Nanobody mutants against a Rhodovulum CBS domain protein

The target is a CBS domain protein from an unclassified Rhodovulum: MCRERPGATLREACHKLEECNVGALAVMEEGCLVGILSERDIIRRAICKGRPMDTTMVADVMTADPRTIDIDGTLSEAQTIMTEGHFRHLPVIENGEPVGILSFRDVPTEYRLMFERFNQYRESA

The starting nanobody, numbered sequentially along its chain: QVQLQESGGGLVQAGGSLKLSCTASGLTSNNYAMGWFRQIARKKREFVASISLEDGSTNYLDSVKGRFIISRDDAKNTLYLQMNSLKPEDTAVYYCAATRLSIGDWWEGGQAYWGQGTQVTVSS

In silico complex, binder last:
């Protein structure tokens, strides 16, 4: 899971997003999830506001105390949380620890997941 | 240990009906999906029907729409396939399948669970 600290600069966060090839970072402090920072947050809350990338901190731009979902939750629950909350990214928790981030675009519907798994015996998708 | 057992297959005349059952064990929540596949002799398995556990919506292979009805009895943890107006081309081994819908299972690349199959033979 790609992560950053709240005291990092937005420049450092942008490099991390690029290196990991992801749209959002978990913001971690002393092993705890304290926020989430997306490319959309950087554009809307920093670039469009004229904030400099080299001195603005992740903590100044991130979404603090984000909504999360347990790893045993369903893909449909995740989609519902993100749709109703207008979140594009949702951190996933296992045993109290953040273990990953869902992106709304990557989460399959129940039907799509079933089709993919049951279709392993067919040559057409 | 997820186990699926199909029953209700047999020999039937064209135009007749059969009802298949699939009893699931080891599935202790409703965060899974179930469906039916069939294997016609010397062909690959094909999707027949599925039912969504969240909203009860159904999907069917085009050639069985209007003739086959998938349903589920949650109290018995049993999936059904009512097959009406059977045709010789419906002759196949019918398989029940299930998969989990959790985030963790999706990330691990989890697979479907399959029953052993039940033979349906439709004579002309």
């Amino acid at each position: 899971m790609c992560r950053e600290r709240p005291g990092a600069t937005l420049r450092e966060a942008c490099h991390k997003l690029e290196e990991c090839n992801v749209g959002a970072l978990a913001v971690m402090e002393e092993g705890c999830l304290v926020g989430i920072l997306s490319e959309r947050d950087i554009i809307r809350r920093a670039i469009c506001k004229g904030r400099p990338m080299d001195t603005t901190m992740v903590a100044d731009v991130m979404t603090a105390d984000p909504r999360t979902i347990d790893i045993d939750g369903t893909l449909s629950e995740a989609q519902t949380i993100m749709t109703e909350g207008h979140f594009r990214h949702l951190p996933v928790i296992e045993n109290g620890e953040p273990v990953g981030i869902l992106s709304f675009r990557d989460v399959p519907t129940e039907y799509r997941l079933m089709f993919e798994r049951f279709n392993q015996y067919r040559e057409s998708a | 240990q997820v186990q699926l057992q199909e029953s209700g297959g047999g020999l039937v005349q064209a135009g007749g009906s059969l009802k298949l059952s699939c009893t699931a064990s080891g599935l202790t929540s409703n965060n899974y999906a179930m469906g039916w596949f069939r294997q016609i002799a010397r062909k690959k398995r094909e999707f027949v029907a599925s039912i969504s556990l969240e909203d009860g919506s159904t999907n069917y292979l085009d050639s069985v729409k209007g003739r086959f009805i998938i349903s589920r009895d949650d109290a018995k943890n049993t999936l059904y396939l009512q097959m009406n107006s059977l045709k010789p081309e419906d002759t196949a081994v019918y398989y029940c399948a299930a998969t989990r819908l959790s985030i963790g299972d999706w990330w691990e690349g989890g697979q479907a669970y399959w029953g052993q199959g039940t033979q349906v033979t439709v004579s002309s």

Every structure and binding outcome described here is a computational prediction, not a measurement.

Q: Binder Thr99 lies against the target's Met114 and Phe118 and hydrogen-bonds to its Arg117, while binder Trp106 contacts target Leu75, Asp106 and Pro108. What happens with Thr99 to Ser and Trp106 to Arg?

A: Predicted binding is greatly reduced, and the starting design remains the parent. No reliable complex emerges. Both mutations remove nonpolar surface, a plausible cause, but this mutant cannot separate their effects.

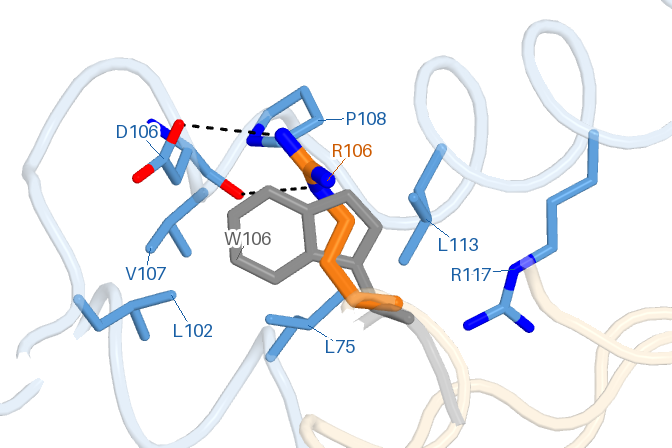
Trp106 to Arg near target Leu75, Asp106 and Pro108, with the old side chain gray, the new one orange and target residues blue. These views use one predicted model apiece and draw its polar contacts as dashes; the text follows the consensus of the predictions, so the two can differ.

Q: In the binder, Gly35 grazes target Phe118, and Asp105 holds target Arg117 through a salt bridge and a backbone hydrogen bond. How does Gly35 to Glu with Asp105 to Tyr fare?

A: The pair is predicted to be very harmful and is dropped. The binder's placement becomes uncertain. Tyrosine cannot form the salt bridge, and glutamate brings charge toward a nonpolar patch, so either could be responsible.

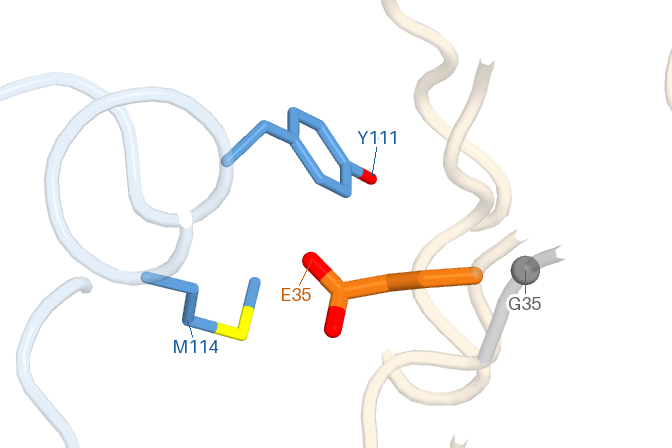
Gly35 to Glu, with target Tyr111 and Met114.

Q: Binder Gly110 makes a backbone hydrogen bond to target Arg117. What if Gly110 to Phe is combined with Gly35 to Pro, beside target Phe118?

A: Predicted binding is reduced, so the parent stays. Pro35 and binder Ser50 now touch target Met114, Pro35 also meets Phe118, and Phe110 rests on Arg117. However, the glycine's hydrogen bond, the Asp105 salt bridge and Thr99's contact with Met114 disappear. The added packing apparently fails to repay those losses.

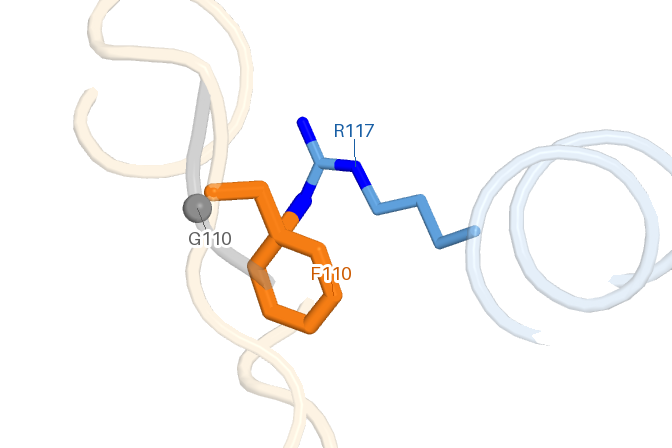
Gly110 to Phe, with target Arg117.

Q: Binder Asn31, in CDR1, brushes target Asp72 and Thr74, and Ser52, in CDR2, hydrogen-bonds to target Glu110. What do Asn31 to Lys and Ser52 to Phe do?

A: Together they are predicted to be helpful, and this mutant becomes the parent. Lys31 hydrogen-bonds to the Asp72 backbone and lies along Thr74, while Phe52 covers target Glu110, Tyr111 and Met114. Binder Arg100 gains a salt bridge to Asp72, Ser50 reaches Met114 and Trp106 reaches target Val107, although binder Glu54 loses its hydrogen bond to target Ser76. Longer side chains probably fill unused space, but neither can be credited alone.

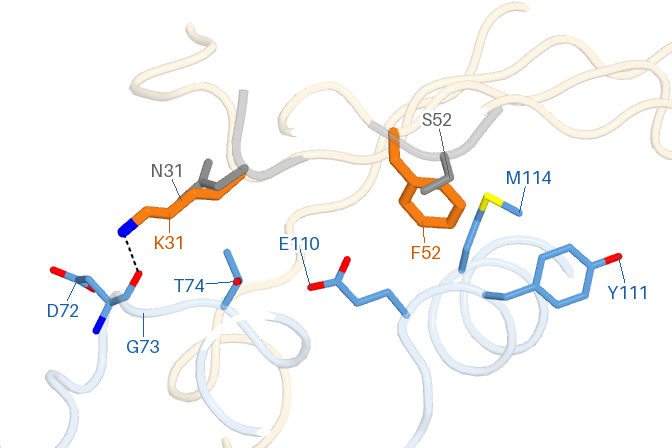
Ser52 to Phe and Asn31 to Lys, with target Asp72, Thr74, Glu110, Tyr111 and Met114.

Q: Binder Asp105 still pairs with target Arg117. What is the effect of Asp105 to Glu?

A: Predicted binding is sharply reduced, and aspartate is kept. The backbone hydrogen bond survives, but the salt bridge goes, as do the contacts of binder Gly110 and Ala112 with Arg117. The charge is the same, so one extra methylene seems enough to misplace the carboxylate.

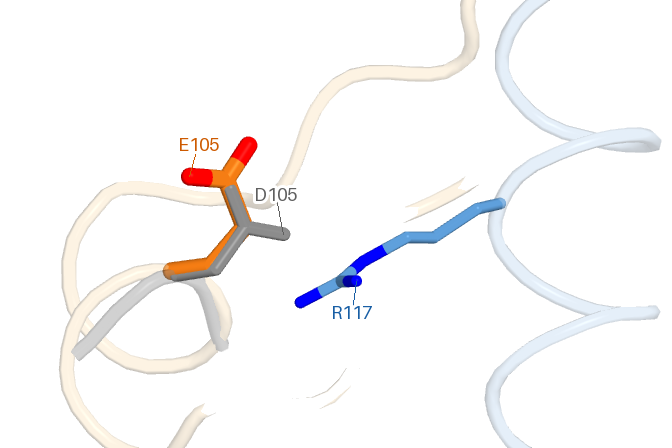
Asp105 to Glu, with target Arg117.

Q: The parent's Trp106 touches target Leu75, Asp106, Val107, Pro108 and Leu113. How does Trp106 to Phe compare?

A: It is predicted to be harmful and is not kept. Phenylalanine reaches only Leu75 and Pro108, suggesting that a single ring is too small to span this site.

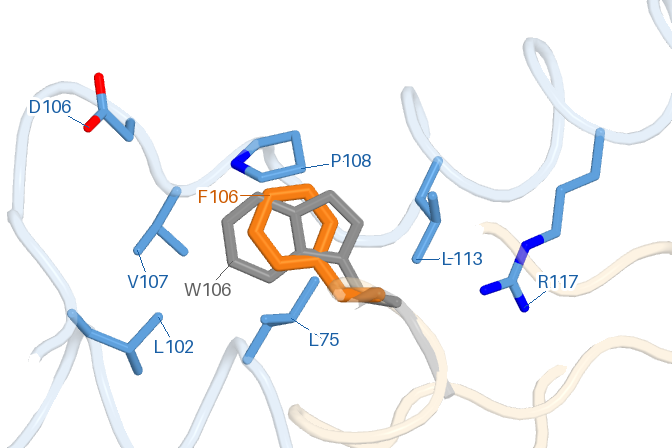
Trp106 to Phe, with target Leu75, Asp106, Val107, Pro108 and Leu113.

Q: Binder Thr99 contacts target Met114, Arg117 and Phe118, and both it and Gly110 hydrogen-bond to Arg117. What follows from Thr99 to Leu with Gly110 to Leu?

A: Predicted binding is heavily reduced, leaving the parent in place. The model finds no dependable arrangement. Loss of threonine's hydroxyl or crowding around Arg117 could each account for this.

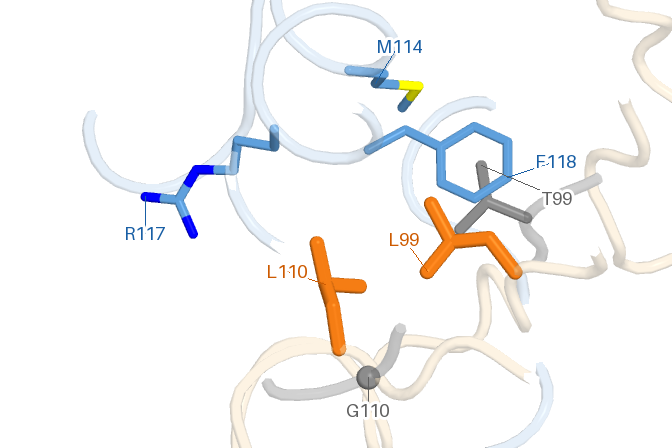
Thr99 to Leu and Gly110 to Leu, with target Met114, Arg117 and Phe118.

Q: What does Trp106 to Arg do alone, replacing the binder ring that spans target Leu75, Asp106, Val107, Pro108 and Leu113?

A: It is predicted to be very harmful and is discarded. No trustworthy complex forms. Despite the target aspartate nearby, this mostly nonpolar site probably suits a broad ring better than a flexible, charged chain. This mutation could have sufficed to spoil the first mutant.

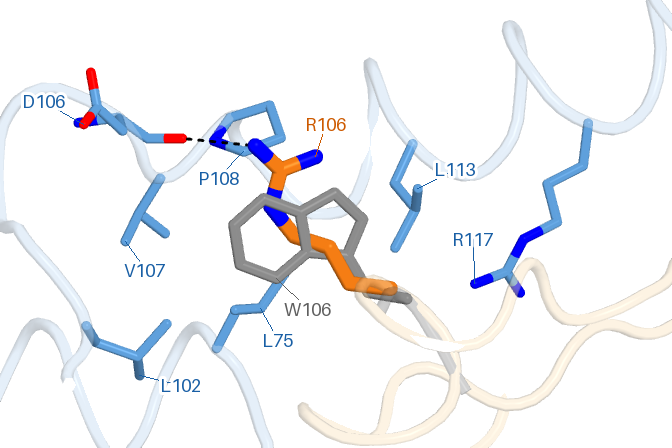
Trp106 to Arg, with target Leu75, Asp106, Val107, Pro108 and Leu113.

Q: Binder Leu101 lies on target Glu110 and shares a backbone hydrogen bond with target Leu75. What about Leu101 to Ala?

A: Predicted binding is greatly reduced, so leucine stays. The backbone bond holds and binder Trp106 picks up target Leu102, but the Glu110 contact vanishes. So do the binder's Arg100 and Asp105 salt bridges and its Gly110 hydrogen bond. Leucine may brace the whole CDR3 loop.

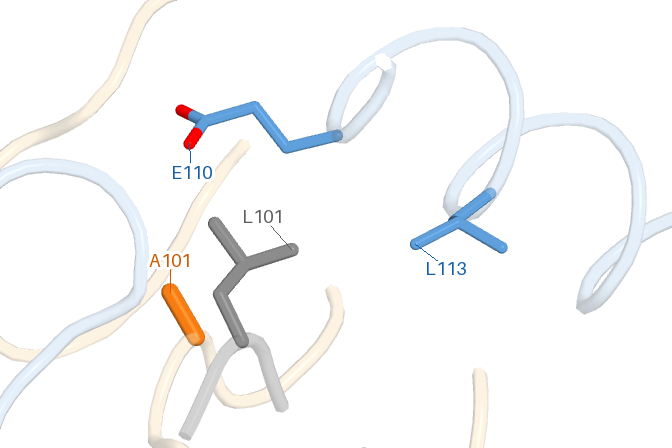
Leu101 to Ala, with target Glu110 and Leu113.

Q: Binder Ser50, in CDR2, touches target Met114. How does Ser50 to Tyr turn out?

A: Predicted binding is improved, making this mutant the parent. Tyrosine contacts target Tyr111, Met114 and Phe115, while binder Asn59 gives up its contact with Tyr111. The ring likely covers an aromatic and nonpolar helix face that serine left largely open.

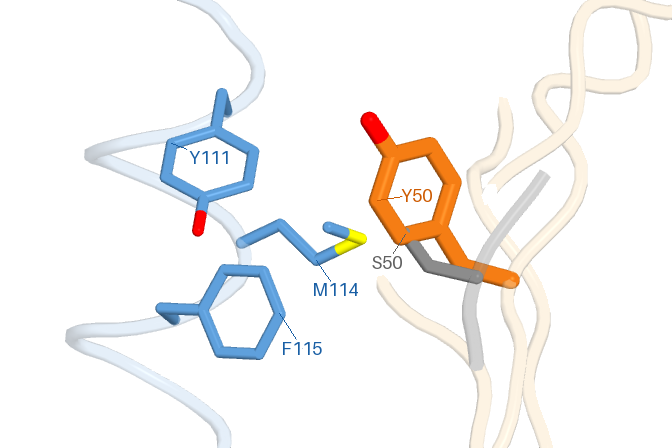
Ser50 to Tyr, with target Tyr111, Met114 and Phe115.

Q: Binder Ala97 sits against target Phe118. What comes of Ala97 to Gln?

A: The mutation is predicted to be severely harmful and is dropped. The binder has no well-defined position. Phe118 is also surrounded by binder Phe37, Thr99, Ala112 and Trp114, which probably leaves little room for a longer, polar side chain.

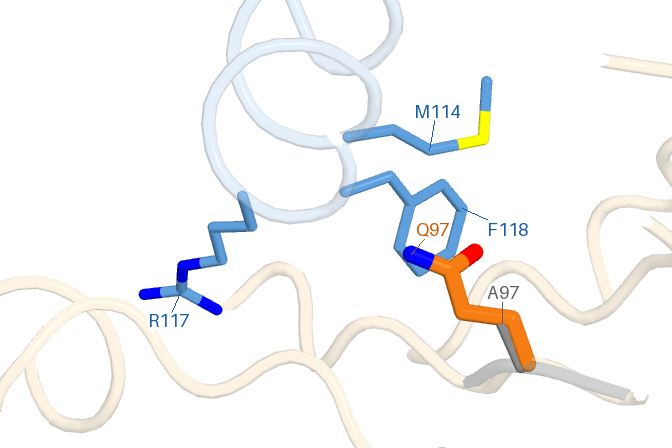
Ala97 to Gln laid onto the parent's pose, with target Met114, Arg117 and Phe118.

Q: Binder Gly110 contacts target Arg117 through a backbone hydrogen bond. What does Gly110 to Ile do?

A: Predicted binding is much reduced, and glycine remains. That bond persists, but the Asp105 salt bridge breaks, binder Thr99 no longer packs against Arg117, and Tyr50 leaves target Phe115. Every mutant with a side chain here has fared worse, suggesting that the loop needs glycine's compactness or backbone freedom.

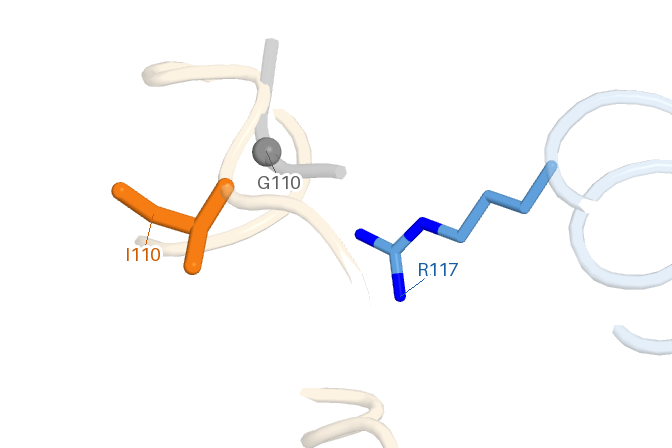
Gly110 to Ile, with target Arg117.

Q: What happens with Leu101 to Met, at the binder position that touches target Glu110 and bonds to the Leu75 backbone?

A: This mutation is predicted to be harmful, so the parent stands. Methionine keeps both interactions and adds target Leu113, so the contacts do not explain the result. Leucine's branched, less flexible shape may simply fit better.

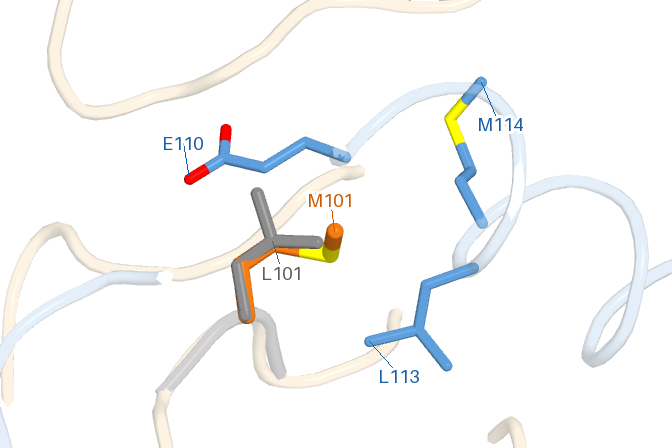
Leu101 to Met, with target Glu110, Leu113 and Met114.

Q: Binder Ser102 touches target Asp72. Binder Ile103 nestles among target Ile69, Gly73, Val92 and Leu102, sharing a backbone hydrogen bond with Gly73. How do Ser102 to Arg and Ile103 to Arg fare?

A: Predicted binding is drastically reduced, and neither is kept. The model cannot place the binder reliably. Burying a charge in isoleucine's hydrophobic pocket is a likely cause, although neither mutation is tested separately.

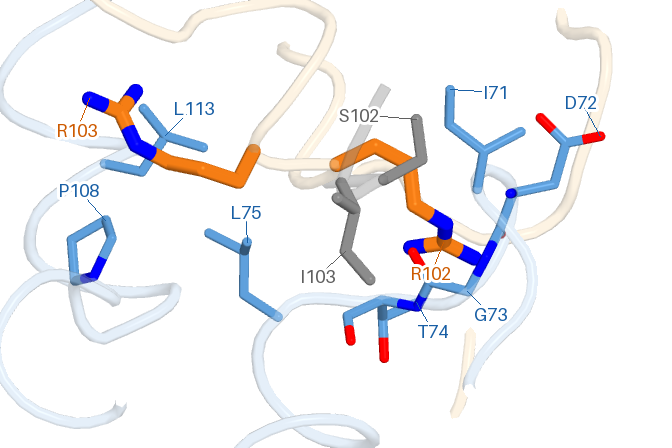
Ile103 to Arg and Ser102 to Arg laid onto the parent's pose, with target Ile71, Asp72, Gly73 and Leu75.

Q: Binder Gly104 shares a backbone hydrogen bond with target Ile71, and binder Trp107 covers target Ile71, Val92, Gly100 and Leu102. What results from Gly104 to Leu with Trp107 to Leu?

A: The pair is predicted to be harmful and is set aside. Leu104 keeps the bond and adds packing against Ile71, but Leu107 makes no lasting target contact, and Ile103 loses Val92. The missing indole may matter most, though the two effects are not isolated.

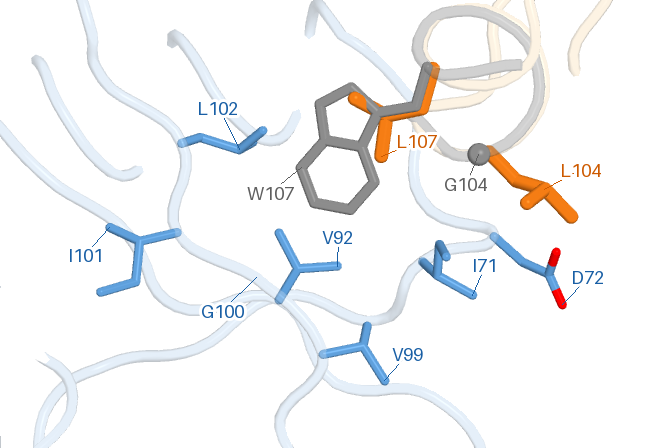
Trp107 to Leu and Gly104 to Leu, with target Ile71, Val92, Gly100 and Leu102.

Q: Binder Leu101 meets target Leu75 and Glu110, and Asp105 pairs with target Arg117. What about Leu101 to Lys with Asp105 to Trp?

A: Predicted binding is greatly reduced, and the parent is retained. No convincing complex results. Lysine might seem a partner for Glu110, but it replaces nonpolar packing, and tryptophan cannot make the salt bridge. Milder changes at each position already lowered predicted binding, so both may contribute.

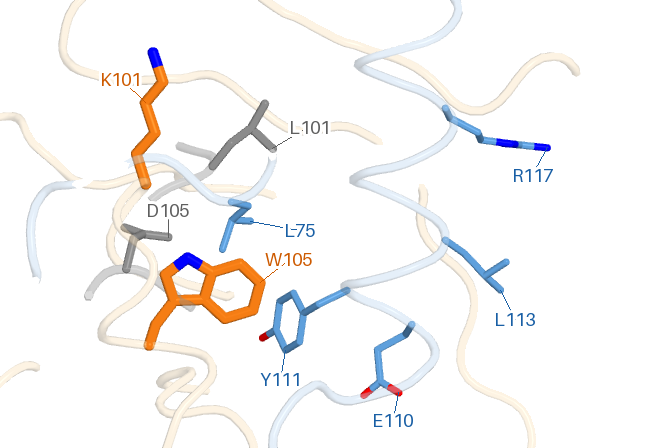
Leu101 to Lys and Asp105 to Trp, with target Leu75, Glu110 and Arg117.

Q: Binder Trp106 still spans target Leu75, Asp106, Val107, Pro108 and Leu113. How does Trp106 to Val do?

A: It is predicted to be very harmful, and tryptophan stays. Valine touches only Leu75 and Leu113. The Asp105 salt bridge is lost, along with the packing of binder Tyr50 on target Phe115 and Thr99 on Arg117. Alongside phenylalanine and arginine, this suggests that the site needs both breadth and hydrophobicity.

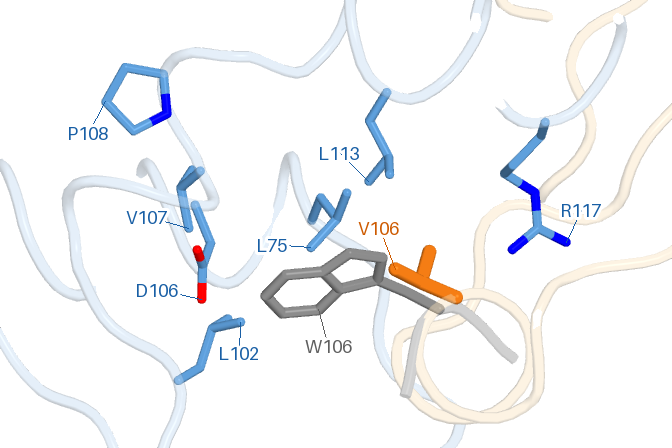
Trp106 to Val, with target Leu75, Asp106, Val107, Pro108 and Leu113.

The best design carries Asn31 to Lys, Ser50 to Tyr and Ser52 to Phe. Its interface is confidently modelled, and its predicted binding is greatly improved over the start.

Its sequence is: QVQLQESGGGLVQAGGSLKLSCTASGLTSNKYAMGWFRQIARKKREFVAYIFLEDGSTNYLDSVKGRFIISRDDAKNTLYLQMNSLKPEDTAVYYCAATRLSIGDWWEGGQAYWGQGTQVTVSS

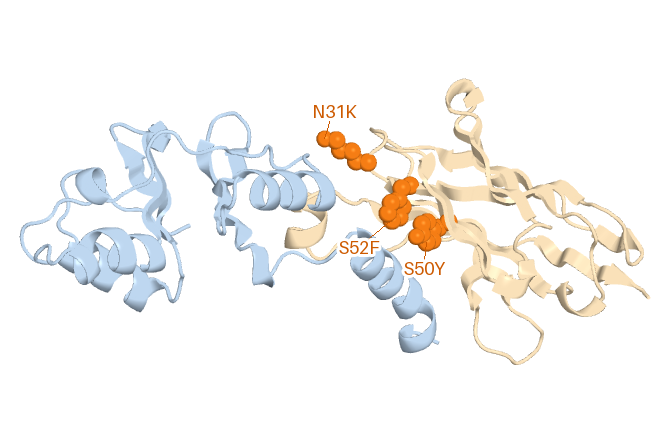
The final complex, with the target pale blue, the binder pale orange and side chains that differ from the start as orange spheres.

The predictions favor a binder whose CDR3 carries the interface. Ile103 and Trp107 cover the target's hydrophobic patch around Val92 and Leu102, Trp106 spreads a broad ring between Leu75 and Pro108, and Leu101 supplies branched packing against Glu110. The backbone at binder positions 101, 103 and 104 bonds to target Leu75, Gly73 and Ile71. Target Arg117 is best served by a short acid at 105, with threonine at 99 and glycine at 110, while target Phe118 suits a small alanine at 97.

The predicted gains lie outside that loop, with aromatic rings at binder positions 50 and 52 against the helix bearing Tyr111, Met114 and Phe115, accompanied by Lys31 near target Asp72. The predictions argue against shrinking the hydrophobic anchors, putting charge in their pockets, or adding length or bulk around Arg117 and Phe118, even when a mutation looks conservative.